# Reading a nanobody interface on a MarR family regulator

A loop tryptophan, flanked by charged and aromatic neighbours, is the most distinctive residue of this site on a bacterial MarR family transcriptional regulator. The binder is a nanobody, examined here through a ranked series of variants. All structures and binding effects described are computed, and none is measured.

Target sequence: MLKTVKVHDAVKGEDSISGTGVLVDRLWPRGIAKADLDYDEWFKDVAPSPELRKWWGHDDDSFQEFSRRYRAELDDRESEELTRLLSLAKEGDLTLLFGAADREINHAVVLKDWLEEHLEK

Starting nanobody: EVKLVESGGGLVQPGGSLRLSCAASGFTVSTADMAWYRQTPGKQRDLVAFISSNGATIYGDSVKGRFTISRDNTKNTVYLQMNSLKPEDTAVYYCTAVYKENPTSLSFTLSWGQGTQVTVSS

The predicted pose of the binder on its target:
């Protein structure tokens, strides 16, 4: 099972990490002490590039275009981190941890969908 | 052991300049993402400036055009040049590093410096 969880909800106990918890933000989440977050791995380089993040500015109206550009980055990247995420998702439950305020409009949701598509092989 | 030591803080008048330094040991700054955050009492730490291992930069909106992050790999040191300082820039400034837990790890970890106080007051 593959899910996304906002780190602030995990720390507050309002949501839970299932299986392996992987932080997928480039920057450490605001307002979260390292000791308070029960994550297993931090794969910062699966996050959108600094340039794409700056362009998007977390503007809901441009989320579809952001998603297209981020998917293109993921396709080109085909990194060891992405291969490891796919392996973790095949082995058991995988939780993608993110810091963005909006639980539905964020890069972790795009990454989750991308991973699910690549598991259907 | 990873260690980050900030220096260069102090008292400066509005409109003045300071350069903060962050000397790193226990890892190579050229392979890490480095950043400066700042914090006022009772508030969360806010991003001031970020430089990726590949040289890409991000600045907080309130400091764009006034602050510049840079890296000197020969001294394993990151700098924050702060120009046109305002009273609102008063804070403790923290250096951060994001680096691999070990050479073979895919996972990253975070270290913080102890902080250096910057005070902008007439």
């Amino acid at each position: 099972m593959l899910k996304t969880v906002k780190v602030h909800d995990a720390v507050k106990g309002e949501d839970s990490i299932s299986g392996t918890g992987v932080l997928v933000d480039r920057l450490w989440p605001r307002g979260i002490a390292k000791a308070d977050l029960d994550y297993d791995e931090w794969f910062k380089d699966v996050a959108p590039s600094p340039e794409l993040r700056k362009w998007w500015g977390h503007d809901d109206d441009s989320f579809q275009e952001f998603s297209r550009r981020y998917r293109a980055e993921l396709d080109d990247r085909e990194s060891e981190e992405l291969t490891r995420l796919l392996s973790l998702a095949k082995e058991g439950d995988l939780t993608l941890l993110f810091g963005a305020a909006d639980r539905e409009i964020n890069h972790a949701v795009v990454l989750k969908d991308w991973l699910e598509e690549h598991l259907e092989k | 052991e990873v260690k980050l030591v900030e220096s260069g803080g102090g008292l400066v008048q509005p409109g003045g300049s300071l350069r903060l330094s962050c000397a790193a040991s226990g890892f190579t700054v050229s392979t890490a993402d480095m950043a400066w955050y700042r914090q006022t009492p009772g508030k969360q730490r806010d991003l001031v400036a970020f430089i990726s291992s590949n040289g890409a930069t991000i600045y907080g909106d309130s400091v764009k055009g006034r602050f510049t992050i840079s890296r000197d790999n020969t001294k394993n040191t990151v700098y924050l040049q702060m120009n046109s300082l305002k009273p609102e820039d008063t804070a403790v400034y923290y250096c951060t590093a994001v680096y691999k837990e070990n050479p073979t790890s895919l996972s990253f970890t975070l270290s913080w410096g102890q902080g250096t106080q910057v005070t902008v007051s007439s």

Numbering runs sequentially along each chain and follows no antibody scheme. Every substitution is in the nanobody, whose recognition loops are called CDR1, CDR2 and CDR3. Each variant is built from the running best and compared with it, beginning with the starting nanobody.

## 1. D33R and S107L

Q: Asp33 in CDR1 forms a salt bridge with target Lys44, while Ser107 in CDR3 hydrogen-bonds to target Glu41 and the Trp42 backbone. What do D33R and S107L do together?

A: The variant scores below the starting nanobody and has no reliable docked structure. Charge reversal beside Lys44 and loss of the serine hydroxyl could each contribute.

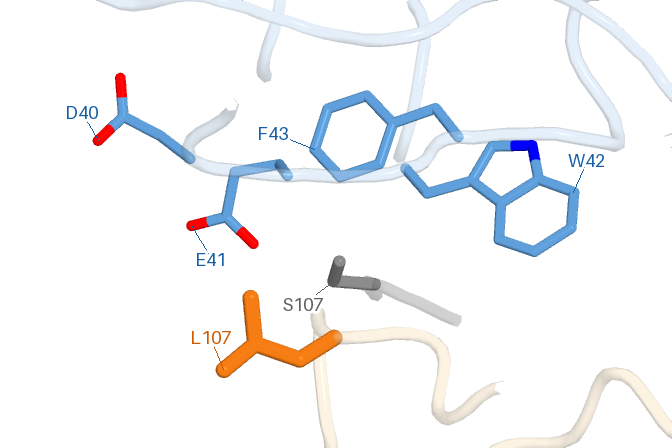
S107L overlaid on the earlier pose, with the old side chain gray, the new one orange and target residues Asp40 to Phe43 blue. Only one of the repeated predictions is pictured each time, with dashes for its possible hydrogen bonds; the text follows the consensus of the predictions, so the two can differ.

## 2. I58L

Q: Ile58 in CDR2 only grazes target Pro50 and Arg53. How does I58L fare?

A: Predicted affinity is higher, and this variant becomes the running best. Leu58 rests against target Pro50 and Lys54. Moving the side chain's branch outward probably improves its fit against this helix.

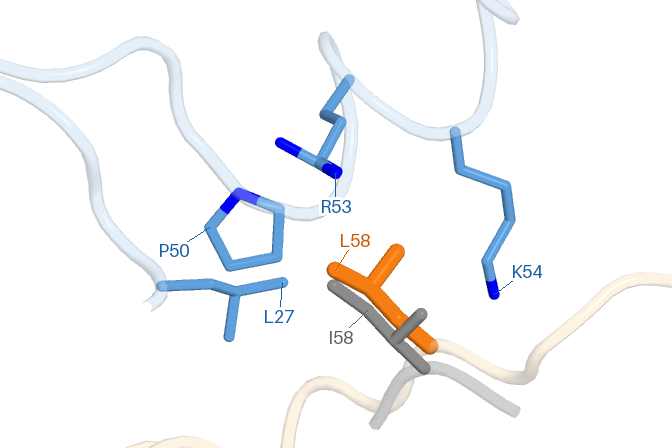
I58L beside target Leu27, Pro50, Arg53 and Lys54.

## 3. S107M

Q: The binder's Ser107 hydrogen-bonds to target Glu41 and the Trp42 backbone. What follows from S107M?

A: It scores far below the running best. Met107 reaches target Tyr39 but loses the serine's bonds. The binder also loses Phe108's backbone bond with target Trp42 and Thr109's hydrogen bond to target Lys34, suggesting that the longer side chain displaces CDR3.

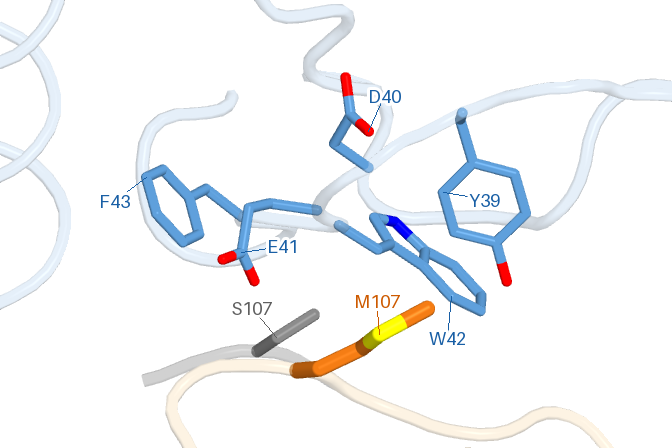
S107M with target residues Tyr39 to Phe43.

## 4. F108S

Q: Phe108 in CDR3 lies against target Trp42 and Lys44, and its backbone hydrogen-bonds to that of Trp42. What is the effect of F108S?

A: The variant outperforms the running best in silico and replaces it. Ser108 keeps those contacts, and binder Asp33 gains a salt bridge with target Arg26. Backbone pairing needs no ring, and removing the bulk may let the nanobody settle more favorably.

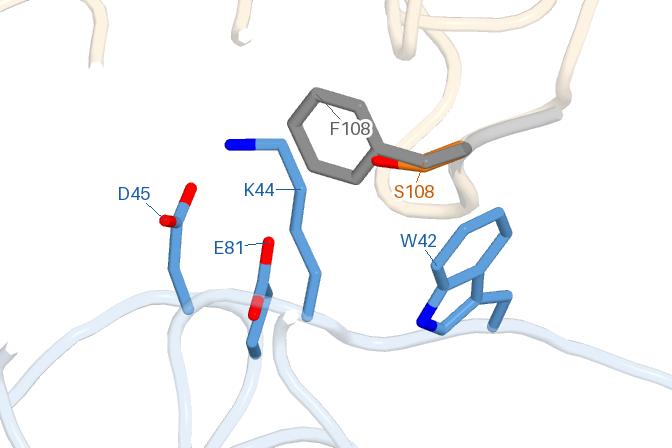
F108S among target Trp42, Lys44, Asp45 and Glu81.

## 5. D33W

Q: Binder Asp33 now pairs with target Arg26 and Lys44, although it also lies near the negative Asp45. How does D33W compare?

A: Predicted affinity is far lower, and the nanobody's placement is uncertain. A bulky, neutral indole cannot form salt bridges, which probably outweighs any relief from repulsion by Asp45.

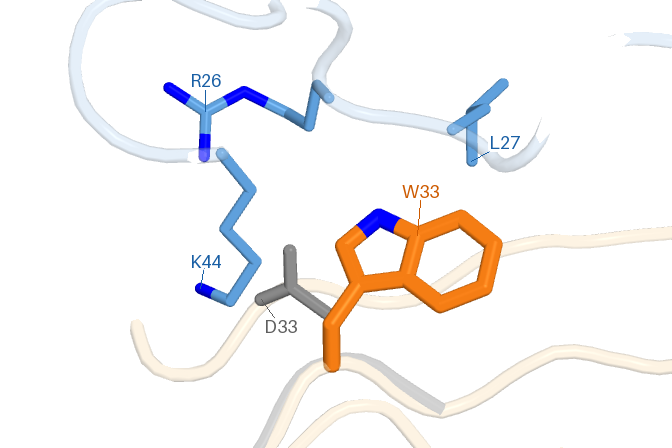
D33W overlaid on the earlier pose near target Arg26, Leu27 and Lys44.

## 6. S107V

Q: S107V puts a compact, branched side chain where the binder's serine bonds to target Glu41 and Trp42. What happens?

A: This variant scores far below the running best. Val107 still touches Glu41 but lacks the serine's hydrogen bonds, and binder Thr109 loses its bond to target Lys34. Gains elsewhere, including a salt bridge from binder Lys100 to target Glu81, apparently cannot make up for the missing hydroxyl.

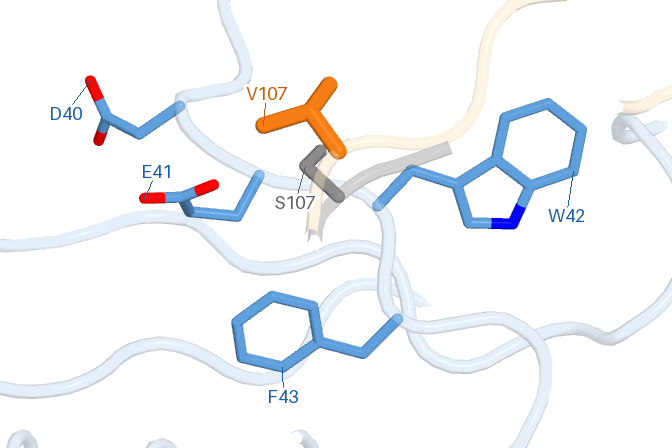
S107V with target residues Asp40 to Phe43.

## 7. F50I and T109K

Q: Phe50 in CDR2 sits against target Arg26 and Leu27, and Thr109 in CDR3 hydrogen-bonds to target Lys34. What comes of F50I with T109K?

A: The pair underperforms badly in silico, yielding no dependable pose. Isoleucine may cover less surface than the ring, and the new lysine may repel Lys34, but their effects cannot be separated.

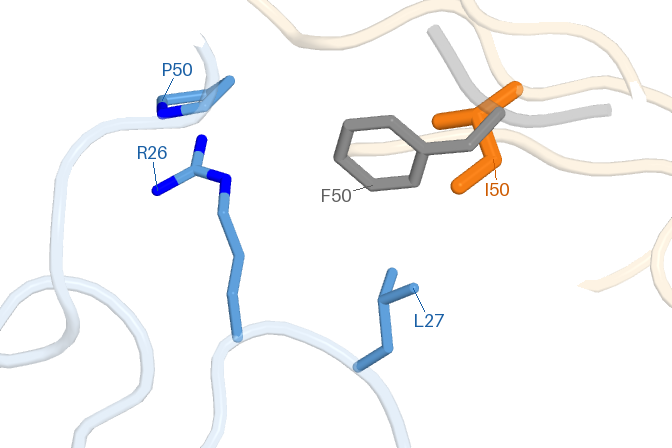
F50I near target Arg26, Leu27 and Pro50.

## 8. L106T and L110N

Q: In CDR3, Leu106 contacts target Phe43, Glu80, Glu81 and Arg84, while Leu110 touches target Trp28. Where do L106T and L110N leave the design?

A: Predicted affinity is about the same, so the running best stays. Thr106 keeps its neighbours except Glu80, while Asn110 leaves Trp28, hydrogen-bonds to target Lys34 and touches Trp42. Binder Leu47 and Phe50 gain contacts with target Leu27 and Pro50, respectively. Gains and losses plausibly cancel.

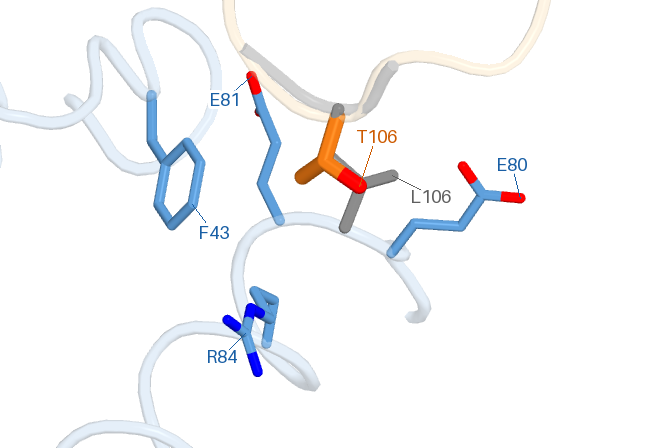
L106T among target Phe43, Glu80, Glu81 and Arg84.

## 9. L106P and S108Y

Q: Binder Leu106 rests on target Phe43 and the helix bearing Glu80, while binder Ser108 pairs with the backbone of target Trp42. How do L106P and S108Y perform?

A: They score far below the running best, with no trustworthy placement. Proline could distort CDR3, and tyrosine could crowd the interface.

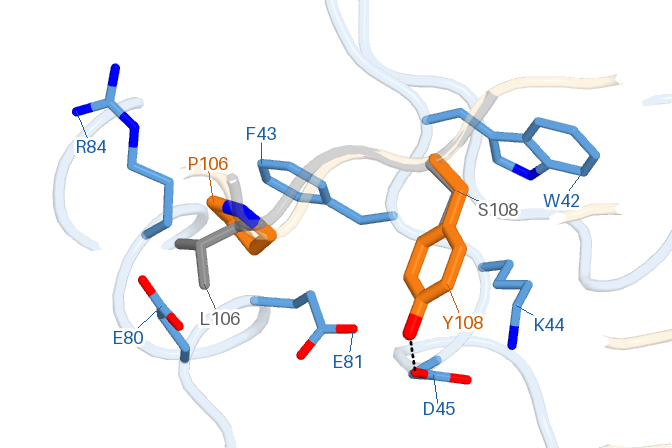
L106P and S108Y with target Trp42 to Asp45, Glu80, Glu81 and Arg84.

## 10. S107W

Q: S107W exchanges the binder's hydroxyl at target Glu41 and Trp42 for an indole. What is the result?

A: Predicted affinity is much lower. No clear binding arrangement emerges, perhaps because tryptophan cannot fit where serine approaches the target backbone.

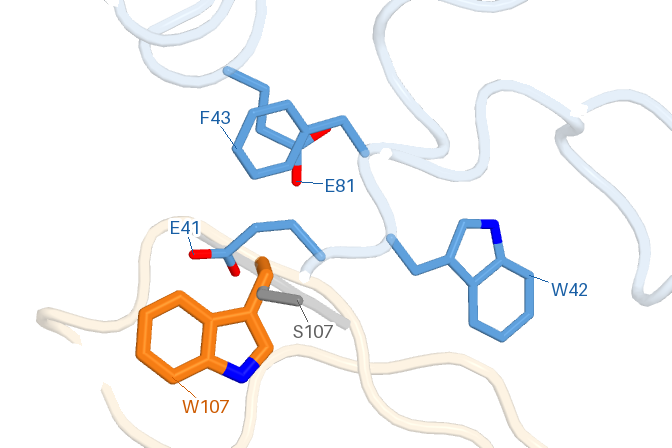
S107W beside target Glu41, Trp42, Phe43 and Glu81.

## 11. S108Y

Q: Binder Ser108 touches target Trp42 and Lys44. What does S108Y do alone?

A: It underperforms in silico by a wide margin. Tyr108 keeps these contacts and the backbone pairing, and adds a hydrogen bond to target Asp45, but binder Asp33 loses its salt bridge with target Arg26. That bridge is also absent with Phe108, suggesting that a ring here hinders it. A local gain can carry a larger cost elsewhere.

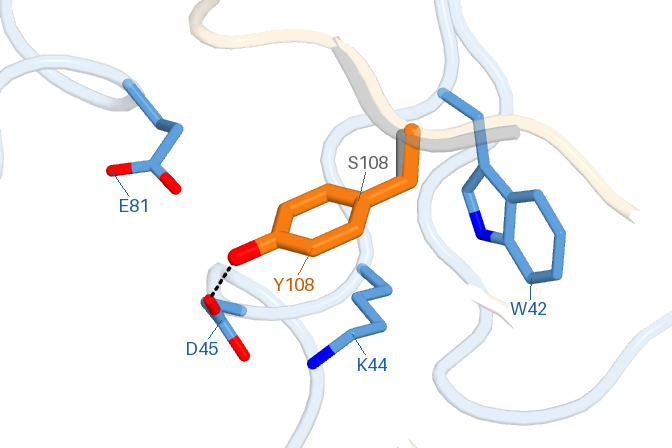
S108Y among target Trp42, Lys44, Asp45 and Glu81.

## 12. L106V and L110Y

Q: Binder Leu106 meets target Phe43, Glu80, Glu81 and Arg84, and binder Leu110 meets target Trp28. How does L106V with L110Y rank?

A: The variant scores below the running best. Val106 loses touch with Glu81, while Tyr110 spreads across target Trp28, Lys34 and Trp42. These contacts do not clearly explain the decline.

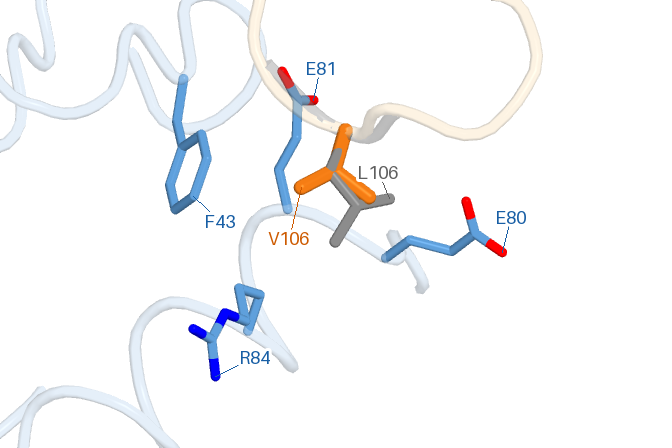
L106V with target Phe43, Glu80, Glu81 and Arg84.

## 13. F50S

Q: The ring of binder Phe50 lies against target Arg26 and Leu27. What does F50S change?

A: Predicted affinity is far lower, and no reliable complex is obtained. Serine is probably too small and polar to cover Leu27 and the hydrocarbon stretch of Arg26.

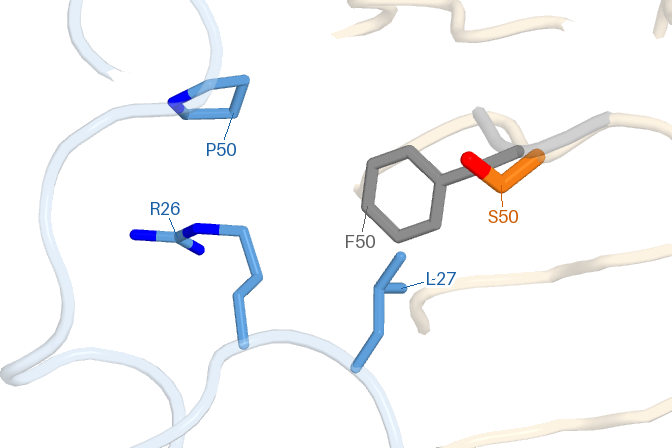
F50S beside target Arg26, Leu27 and Pro50.

## 14. S107F

Q: S107F places a phenyl ring where the binder's serine hydrogen-bonds to target Glu41 and Trp42. How does it compare?

A: It scores far below the running best, and its docking is unresolved. The likely reason is added bulk with no hydroxyl to satisfy the target's polar groups.

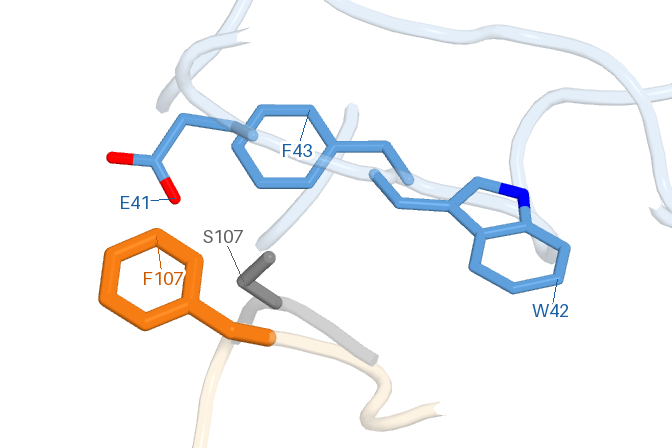
S107F near target Glu41, Trp42 and Phe43.

## 15. F50E and V98L

Q: Binder Phe50 contacts target Arg26 and Leu27, and Val98 in CDR3 contacts target Trp42 and Lys44. What follows from F50E and V98L?

A: The variant underperforms heavily in silico and lacks a credible pose. Glutamate might attract Arg26, but it is a poor partner for Leu27. The larger Leu98 may also crowd Trp42, so neither substitution takes the blame alone.

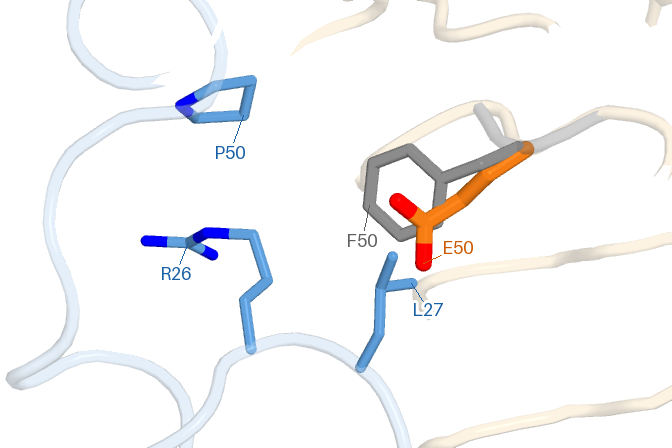
F50E overlaid on the earlier pose near target Arg26, Leu27 and Pro50.

## 16. S107R

Q: Binder Ser107 bonds to the target's acidic Glu41 and the Trp42 backbone. What happens when S107R introduces a positive charge?

A: Predicted affinity is much lower. Arg107 merely brushes the target from Tyr39 to Phe43 and forms no salt bridge. Opposite charges need suitable geometry, and arginine seems too long for this spot.

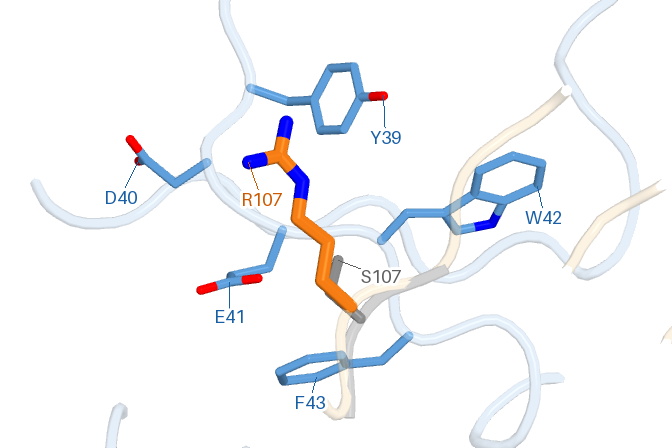
S107R with target residues Tyr39 to Phe43.

## 17. N54E and N102S

Q: Neither Asn54 in CDR2 nor Asn102 in CDR3 consistently touches the target. What do N54E and N102S do?

A: Together they score above the running best, and both are carried forward. Glu54 forms a salt bridge with target Arg26, while Ser102 makes no lasting contact. Binder Asp33 also no longer sits close to target Asp45. More favorable electrostatics is a plausible explanation, though neither substitution is tested alone.

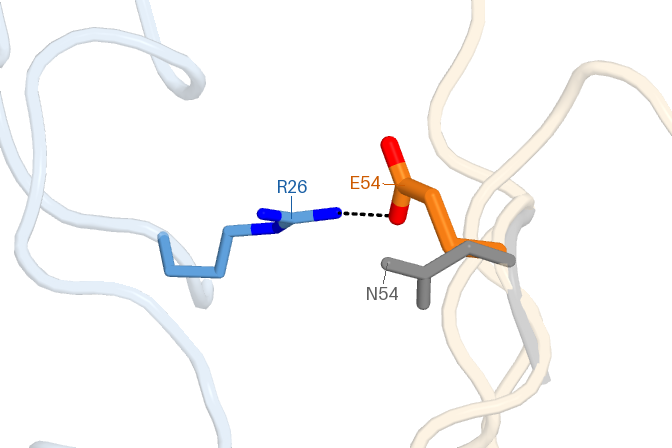
N54E beside target Arg26.

## 18. D33Q

Q: Binder Asp33 forms salt bridges with target Arg26 and Lys44. How does D33Q, which supplies a neutral amide, fare?

A: It scores far below the running best, with no well-defined placement. Glutamine is polar but longer and uncharged. Together with the tryptophan and arginine variants, this suggests that the position favors a short, acidic side chain.

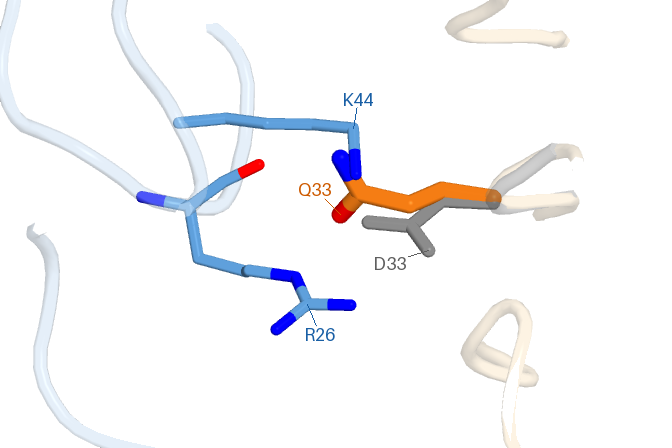
D33Q overlaid on the earlier pose near target Arg26 and Lys44.

## The overall best

Variant 17 ranks highest. It carries I58L, F108S, N54E and N102S, its predicted affinity is far higher than that of the starting nanobody, and its interface is modelled with confidence.

Final sequence: EVKLVESGGGLVQPGGSLRLSCAASGFTVSTADMAWYRQTPGKQRDLVAFISSEGATLYGDSVKGRFTISRDNTKNTVYLQMNSLKPEDTAVYYCTAVYKESPTSLSSTLSWGQGTQVTVSS

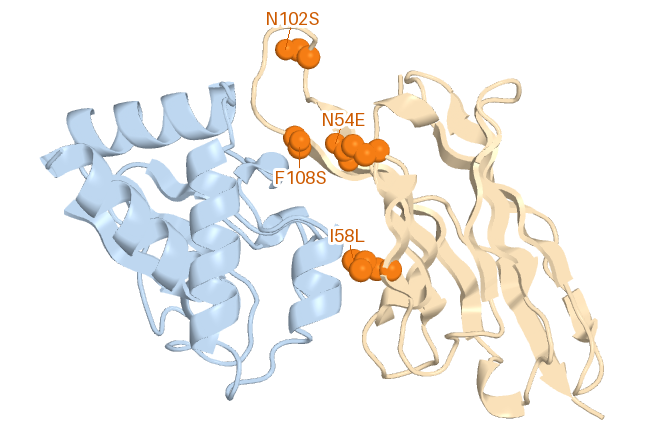
The final complex, with the target pale blue, the nanobody pale orange and side chains that differ from the start as orange spheres.

## What this target wants from a binder

The predictions favor a CDR3 that runs closely along target Glu41 and Trp42, with serine at binder positions 107 and 108. Ser107 supplies hydrogen bonds, and every variant replacing it scores lower. Position 108 bonds through its backbone and does better with serine than with either aromatic residue tried.

They also favor acidic side chains facing the target's basic residues. Binder Asp33 pairs with target Arg26 and Lys44, and binder Glu54, introduced alongside Ser102, also reaches Arg26. Framework Asp46 pairs with target Arg30, though no variant tests it.

Nonpolar packing completes the modelled interface, with binder Phe50 against target Leu27 and Pro50, and binder Leu58 against target Lys54. Binder positions 106 and 110 allow some latitude: threonine and asparagine together roughly match the leucines, whereas valine with tyrosine scores lower.

The changes to avoid, by these predictions, are larger or nonpolar side chains at 107, aromatic rings at 108, loss of the negative charge at 33 and removal of the ring at 50.